# A nanobody against UPF0213 protein FHW74_001338

One tryptophan stands out at this binding site, reaching from a nanobody's CDR3 loop into a hydrophobic patch on our target, the UPF0213 protein FHW74_001338 from Gammaproteobacteria. Every structure and outcome we discuss is computed, not measured.

Here is the target: MNCWFLYLIRTADNRLYTGVTTDTARRLLQHQTGKGARALRGKGALTLVFAQQVGERSQALRIEYRIKQLPKREKERLVAGEIALADLFPDLPAPAIRND

And here is the starting nanobody: QVQLQESGGGLVQPGGSLRLSCAASGFTFSNYNMSWVRQAPEKGLEWVSTIMPDGSYIYYKDSVKGRFTVSRDNAKNTLYLQMNSLKPEDAAQYYCARIYALQSPWGRSPFDLRGQGTQVTVSS

In silico complex, binder last:
Amino acid sequence: MNCWFLYLIRTADNRLYTGVTTDTARRLLQHQTGKGARALRGKGALTLVFAQQVGERSQALRIEYRIKQLPKREKERLVAGEIALADLFPDLPAPAIRND
Amino acid sequence: QVQLQESGGGLVQPGGSLRLSCAASGFTFSNYNMSWVRQAPEKGLEWVSTIMPDGSYIYYKDSVKGRFTVSRDNAKNTLYLQMNSLKPEDAAQYYCARIYALQSPWGRSPFDLRGQGTQVTVSS
């Protein structure tokens, strides 16, 4: 229960929302049914377009904060696979990722 | 068996054109973002283009915009790259690649599968 994901959701009007969660499928459903983030309510169809394991909760929150500040074009580079998440944060230690 | 197989490379003069193909098998091709990447001698792997599963969003490296066109035929499980106005700097081994969905660990490339590649050579 300590494996967190950074994720990006694309809205029907082509905006990208950044979040973190331990379960991307559950979180997407919460957003789709209006039980998630207020910013995503009423935004039409939602598509999960990026998800990556980032380790423990505290690391996930730090990454989320910095990713939310990126221009949309940089978030699109992540979605495209042009850059890896780790390339944006070379000064962060490798997160502890549970390998059951 | 999950497999990607590139073809269509060759020798072409500057300004010429080539069309690359990538046959996919062993997975549900229509569920994945697919990319073209390339590697020239003494260089690292370079991203070229990505296309979303339904073709709704297409991305190009700036240096190839307007010259290269990526497309896919989900009924044939095939990815294509039309390369026009080729330059010597485009010479490389070209690979098609599948992007990780939800399994990419930290620090890993976003691509979890690529083929053997196909060589593109541009010479006068």

Numbering runs sequentially along each chain and follows no antibody scheme. That tryptophan, W106, lies against the target's V54, I63, L85, A86, F89, A94 and P95. The binder's P110 and F111 cover target G81, while its CDR2 tyrosines, Y57 and Y59, meet target R10, N14, E76 and A80. Each trial mutates the binder and is compared with the parent sequence, meaning the best design so far.

## The hydrophobic patch and CDR1

Trial 1 is W106P, and it ranks about level with the parent sequence. Proline gives up the hydrophobic patch and rests on target Q53. The pose shifts, bringing binder L102 against target L48 and letting binder S104 form a backbone hydrogen bond with Q53. Those gains may offset the lost ring, but we keep the starting design.

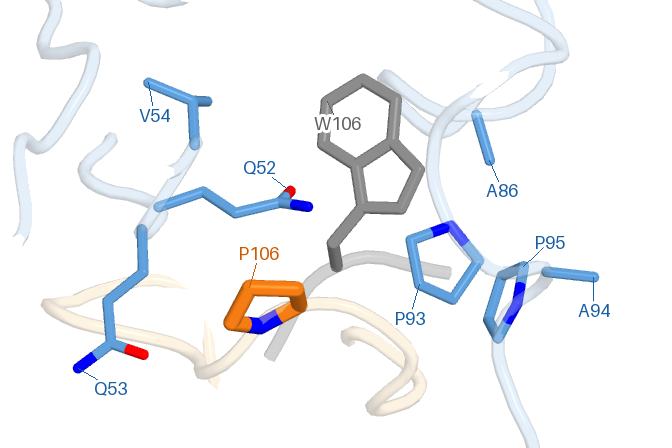
W106P near target Q53, V54 and P95, with the old side chain gray, the new one orange and target residues blue. These views use one predicted model apiece and draw its polar contacts as dashes; the text follows the consensus of the predictions, so the two can differ.

Trial 2 combines N33R with P105E, and the pair is predicted to boost binding. In CDR1, the asparagine only grazes target V79, whereas the longer arginine hydrogen-bonds to its backbone. Binder position 105 brushes target Q52 both before and after. The new bond is a plausible explanation, though we cannot separate the mutations. Both enter the parent sequence.

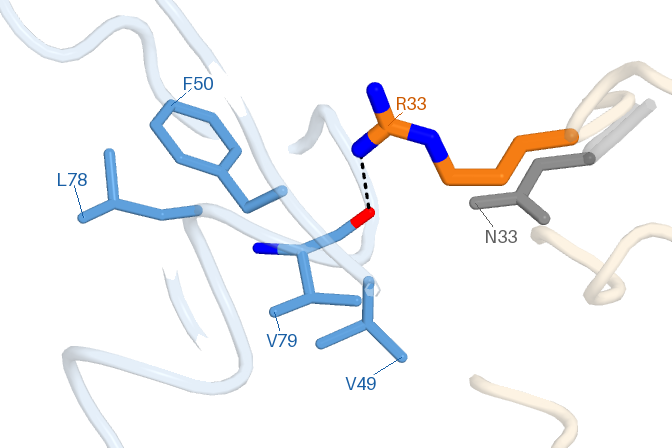
N33R beside target V49, F50, L78 and V79.

In trial 3, R33N and W106S give a far poorer predicted binder. Serine has no lasting contact with the target, and position 33 trades the backbone of target V79 for that of V49. As the pose shifts, new packing appears, including binder Y100 on target F50, but binder Q103 loses its backbone bond to target A51 and binder P110 leaves target G81. This rearrangement apparently fails to repay the losses.

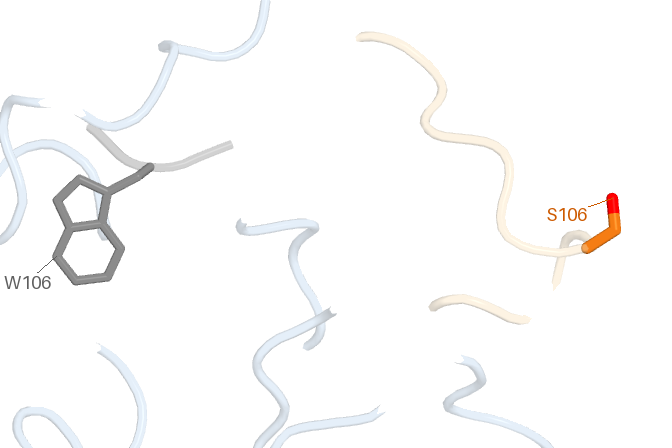
W106S, with the old binder laid onto the new pose.

Trial 4, W106L on its own, ranks worse. Leucine is hydrophobic too, yet it only skims target Q52, Q53, V54 and P95, where tryptophan reaches I63, L85 and F89. Being greasy seems insufficient if the side chain never settles into the patch. The parent sequence stands.

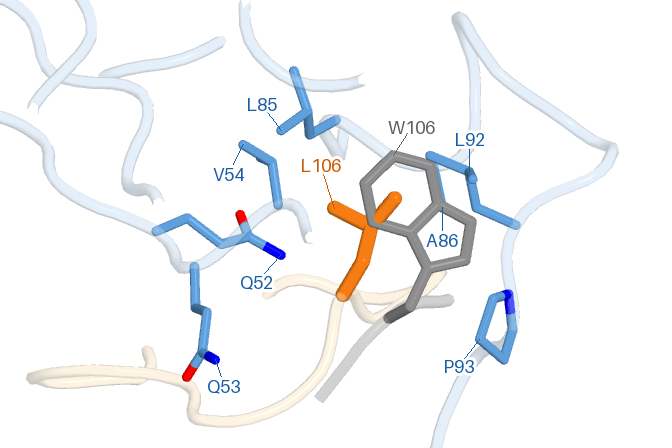
W106L among target Q52, Q53, V54, L85 and A86.

## The glycine loop and the CDR2 tyrosines

Trial 5 makes the mutation P110L, which the calculation strongly disfavors. Leucine keeps proline's contact with target G81 and adds I83 and A84, so the contacts do not explain the drop. Proline restricts its own backbone, and we might infer that this helps shape CDR3. We keep P110.

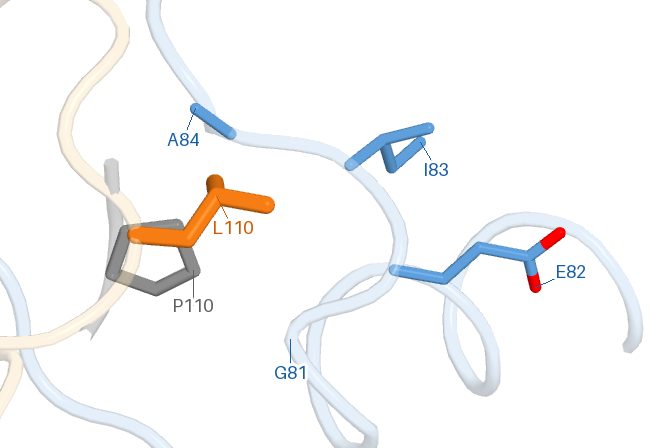
P110L against target G81, E82, I83 and A84.

Y57R and F111E come together in trial 6 and are predicted to diminish binding sharply. The tyrosine lies against target R10 and N14. Arginine still touches R10 and hydrogen-bonds to N14, but it brings a positive charge close to that of R10. Meanwhile, glutamate loses the phenylalanine's faint contact with target G81, the pose moves, and binder M52 comes off target V79. Repulsion may contribute, though either mutation could be responsible.

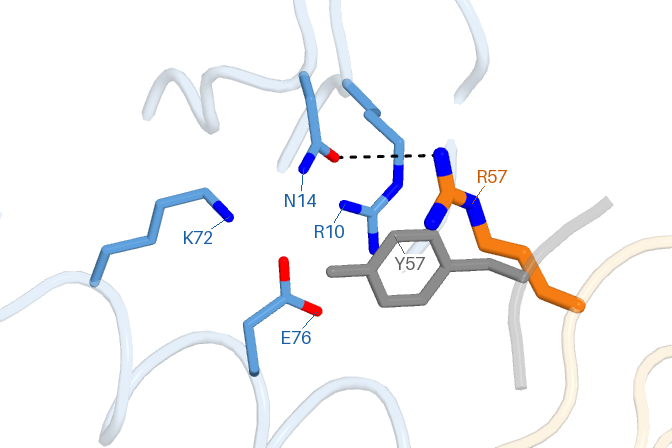
Y57R near target R10, N14, K72 and E76.

Trial 7 pairs Y57I with W106Y and ranks far worse. Isoleucine holds on to target R10 but not N14. Tyrosine, although aromatic, leans on target Q52 instead of the hydrophobic patch. The binder also loses M52's contact with target V79 and Q103's backbone bond to target A51. With both regions disturbed, we cannot divide the blame.

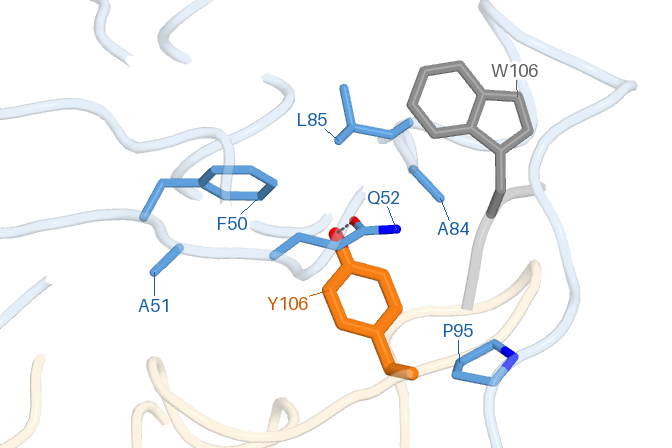
W106Y near target A51, Q52, L85 and P95, with the old binder laid onto the new pose.

With Y57W and Y59N, trial 8 produces a much poorer predicted binder. In the parent sequence, Y57 rests on target R10 and N14, while Y59 hydrogen-bonds to target R10 and E76 and lays its ring across E76, V79 and A80. The variant cannot be placed reliably on the target, so its new contacts are unknown. Our parent sequence is still the one from trial 2.

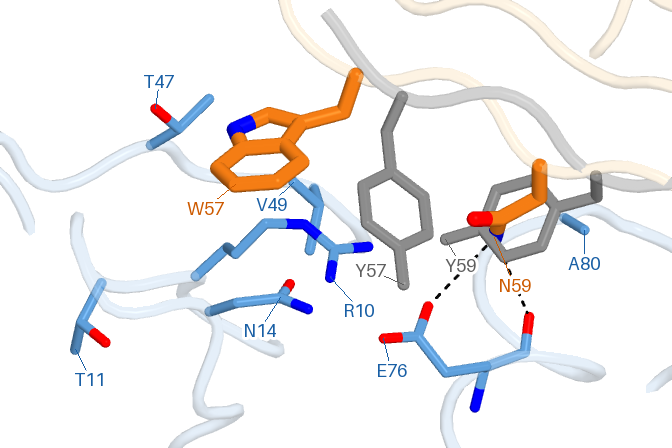
Y59N and Y57W with target R10, N14, E76 and A80.

## CDR3 along the target strand

Trial 9 is Q103G, and the calculation favors it. Glutamine pairs its backbone with target A51 and Q53 and sits against Q52; of these, glycine retains only the A51 bond. Binder W106 picks up target Q52 and lets go of L85. The contacts offer no clear reason for the gain, though glycine's flexibility may ease the loop's fit along the strand. We carry Q103G forward.

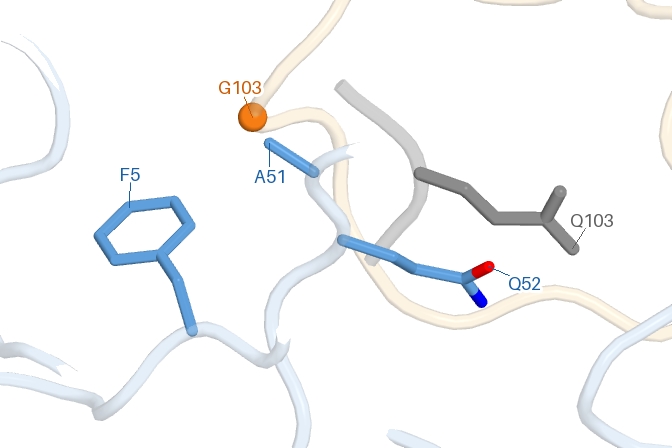
Q103G near target F5, A51 and Q52, with the old binder laid onto the new pose.

Trial 10 brings A101G and G103D, which rank far worse. Position 101 goes from no stable contact to a glancing one with target A51. Aspartate at 103 loses the backbone bond to A51 and merely brushes target F5. A charge beside that aromatic ring may be costly, as may extra flexibility at 101. Neither mutation is kept.

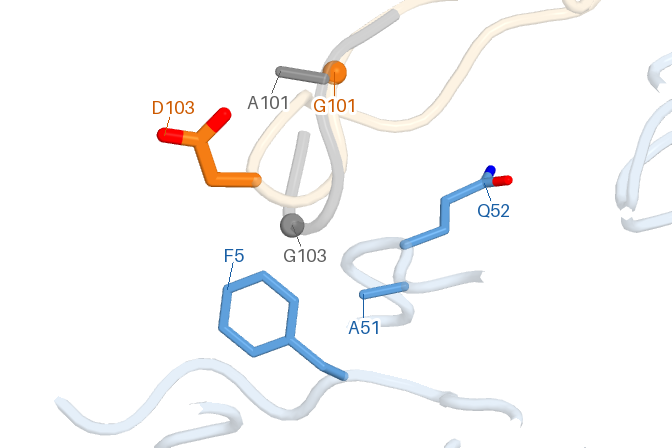
G103D and A101G beside target F5, A51 and Q52.

Trial 11, Y100A with E105P, is predicted to boost binding. The tyrosine has no consistent target contact, and the alanine just reaches target R98. At 105, glutamate lies on target P95, whereas the restored proline fits against target Q53 and R98 and accepts a hydrogen bond from R98 through its backbone. Binder W106 regains target L85, and binder P110 adds target A84. Together, the mutations seem to seat the loop more snugly, and both join the parent sequence.

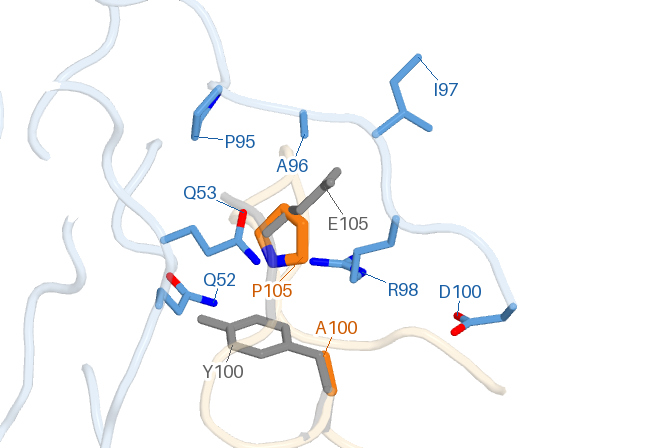
E105P and Y100A near target Q52, Q53, P95 and R98.

In trial 12, W106M leaves the ranking essentially unchanged. Tryptophan here touches target V54, I63, L85, F89, L92, A94 and P95. Methionine covers less, namely L85, A86 and L92, but adds a backbone bond to target Q53. Unlike leucine in an earlier parent sequence, it stays on the patch, and the new bond may make up the difference. W106 remains.

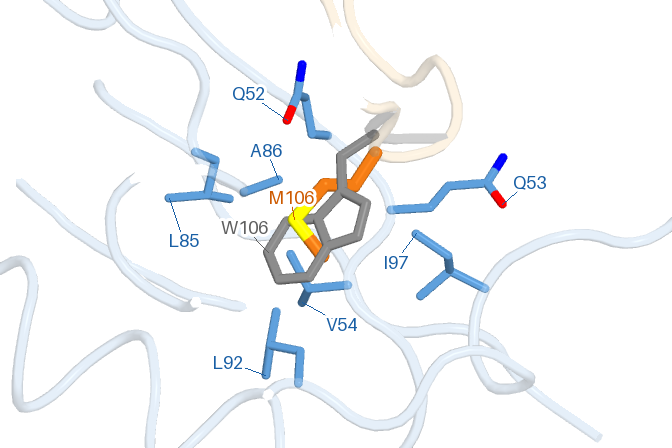
W106M among target Q53, L85, A86 and L92.

## CDR2 and CDR3 around the target helix

Trial 13 combines M52A and S104N, and is heavily disfavored by the calculation. Methionine rests on target V79, while the short alanine finds no stable partner. Asparagine at 104 preserves serine's backbone bond to target Q53, but binder P105 slips off Q53 and binder P110 off target A84. Uncovering V79 and unsettling CDR3 could both matter, and we keep neither mutation.

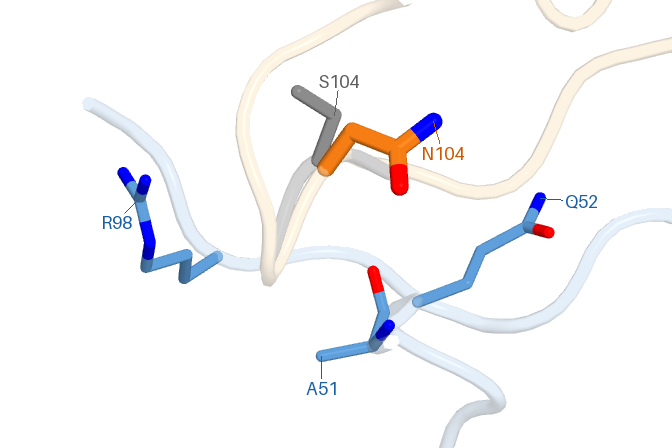
S104N near target A51, Q52 and R98.

Y57F, in trial 14, gives about as good a predicted binder as the parent sequence. Removing the hydroxyl removes the hydrogen bond to target N14, but the ring lies against both R10 and N14. That suggests the ring matters more than the bond. The parent sequence retains its tyrosine.

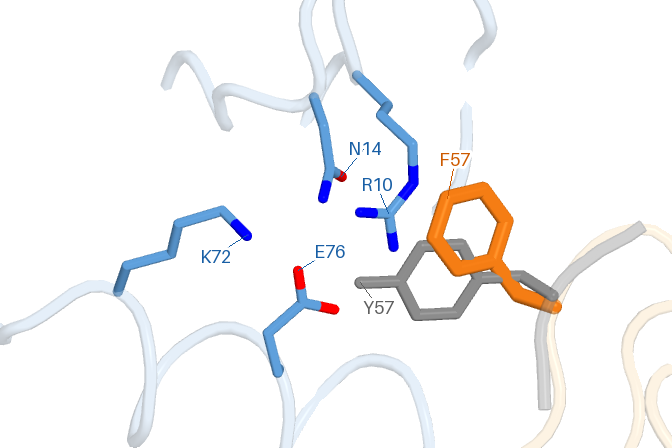
Y57F beside target R10, N14, K72 and E76.

Trial 15 introduces T50I and P110I, which are predicted to diminish binding greatly. Threonine touches target A80 and hydrogen-bonds to its backbone, and proline covers target G81 and A84. Isoleucine offers neither a hydroxyl nor a constraining ring. With no trustworthy pose for this variant, however, any structural explanation is a guess. We set it aside.

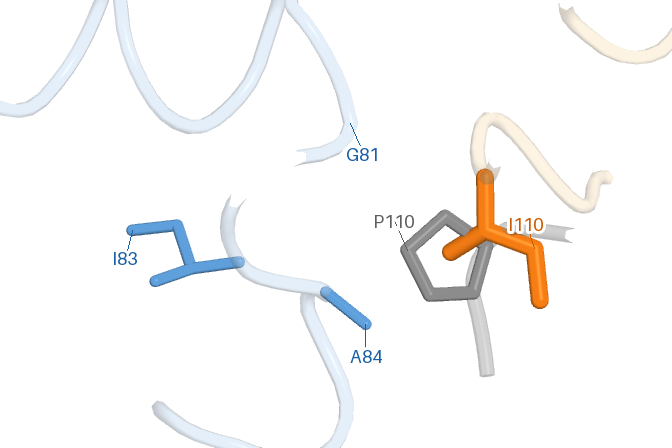
P110I near target G81, I83 and A84.

Trial 16, Y59W with P110Y, ranks far worse. Tryptophan keeps the packing on target E76, V79 and A80 and bonds to E76's side chain and backbone, but the link to target R10 is gone. Tyrosine at 110 stays on target G81 and bonds to the backbones of L78 and G81, while giving up A84. Binder M52 also leaves target V79. The added hydrogen bonds apparently do not cover these losses, and the parent sequence stands.

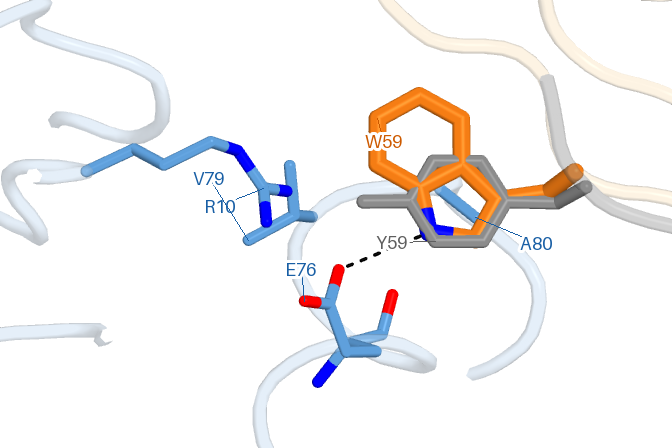
Y59W with target R10, E76, V79 and A80.

## The whole interface

The best design overall comes from trial 11 and ranks far better than the start, with a confidently predicted interface. It carries N33R, Y100A and Q103G, and position 105 is back to its original proline.

Here is its sequence: QVQLQESGGGLVQPGGSLRLSCAASGFTFSNYRMSWVRQAPEKGLEWVSTIMPDGSYIYYKDSVKGRFTVSRDNAKNTLYLQMNSLKPEDAAQYYCARIAALGSPWGRSPFDLRGQGTQVTVSS

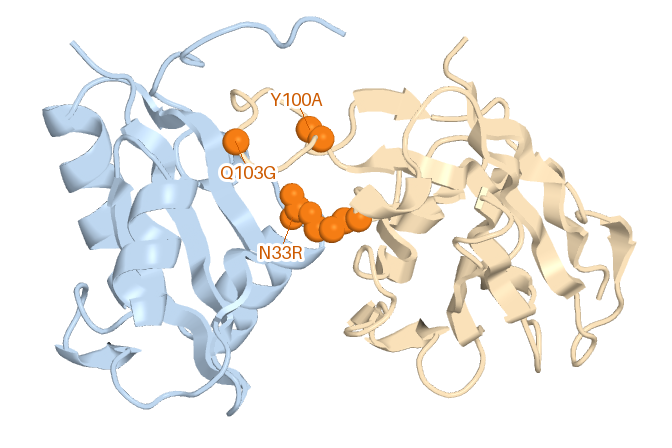
The final complex, with the target pale blue, the binder pale orange and side chains that differ from the start as orange spheres.

So what does this target want from a binder? The predictions favor a side chain at 106 that reaches the target's hydrophobic patch around L85, either tryptophan or, about equally, methionine. Leucine falls short, and proline holds level in a shifted pose with other contacts. Along the target strand at A51 and Q53, they favor backbone pairing from binder G103 and S104, with A100 and P105 favored as a pair. Over target G81, they favor proline at 110.

Around the target helix, the favored design uses R33 and T50 to hydrogen-bond to the backbone of target V79 and A80, M52 to cover V79, and Y59 to bridge target R10 and E76, although none of these binder positions is tested alone. In the framework, W47 lies on target A80 and E82, and D62 forms a salt bridge with target R73. Binder position 57 accepts tyrosine or phenylalanine.

The predictions argue against replacing P110 with something bulkier. More tentatively, since the evidence comes from paired mutations, they also discourage serine or tyrosine at 106, a shortened side chain at 52, aspartate at 103, and a positive charge next to target R10.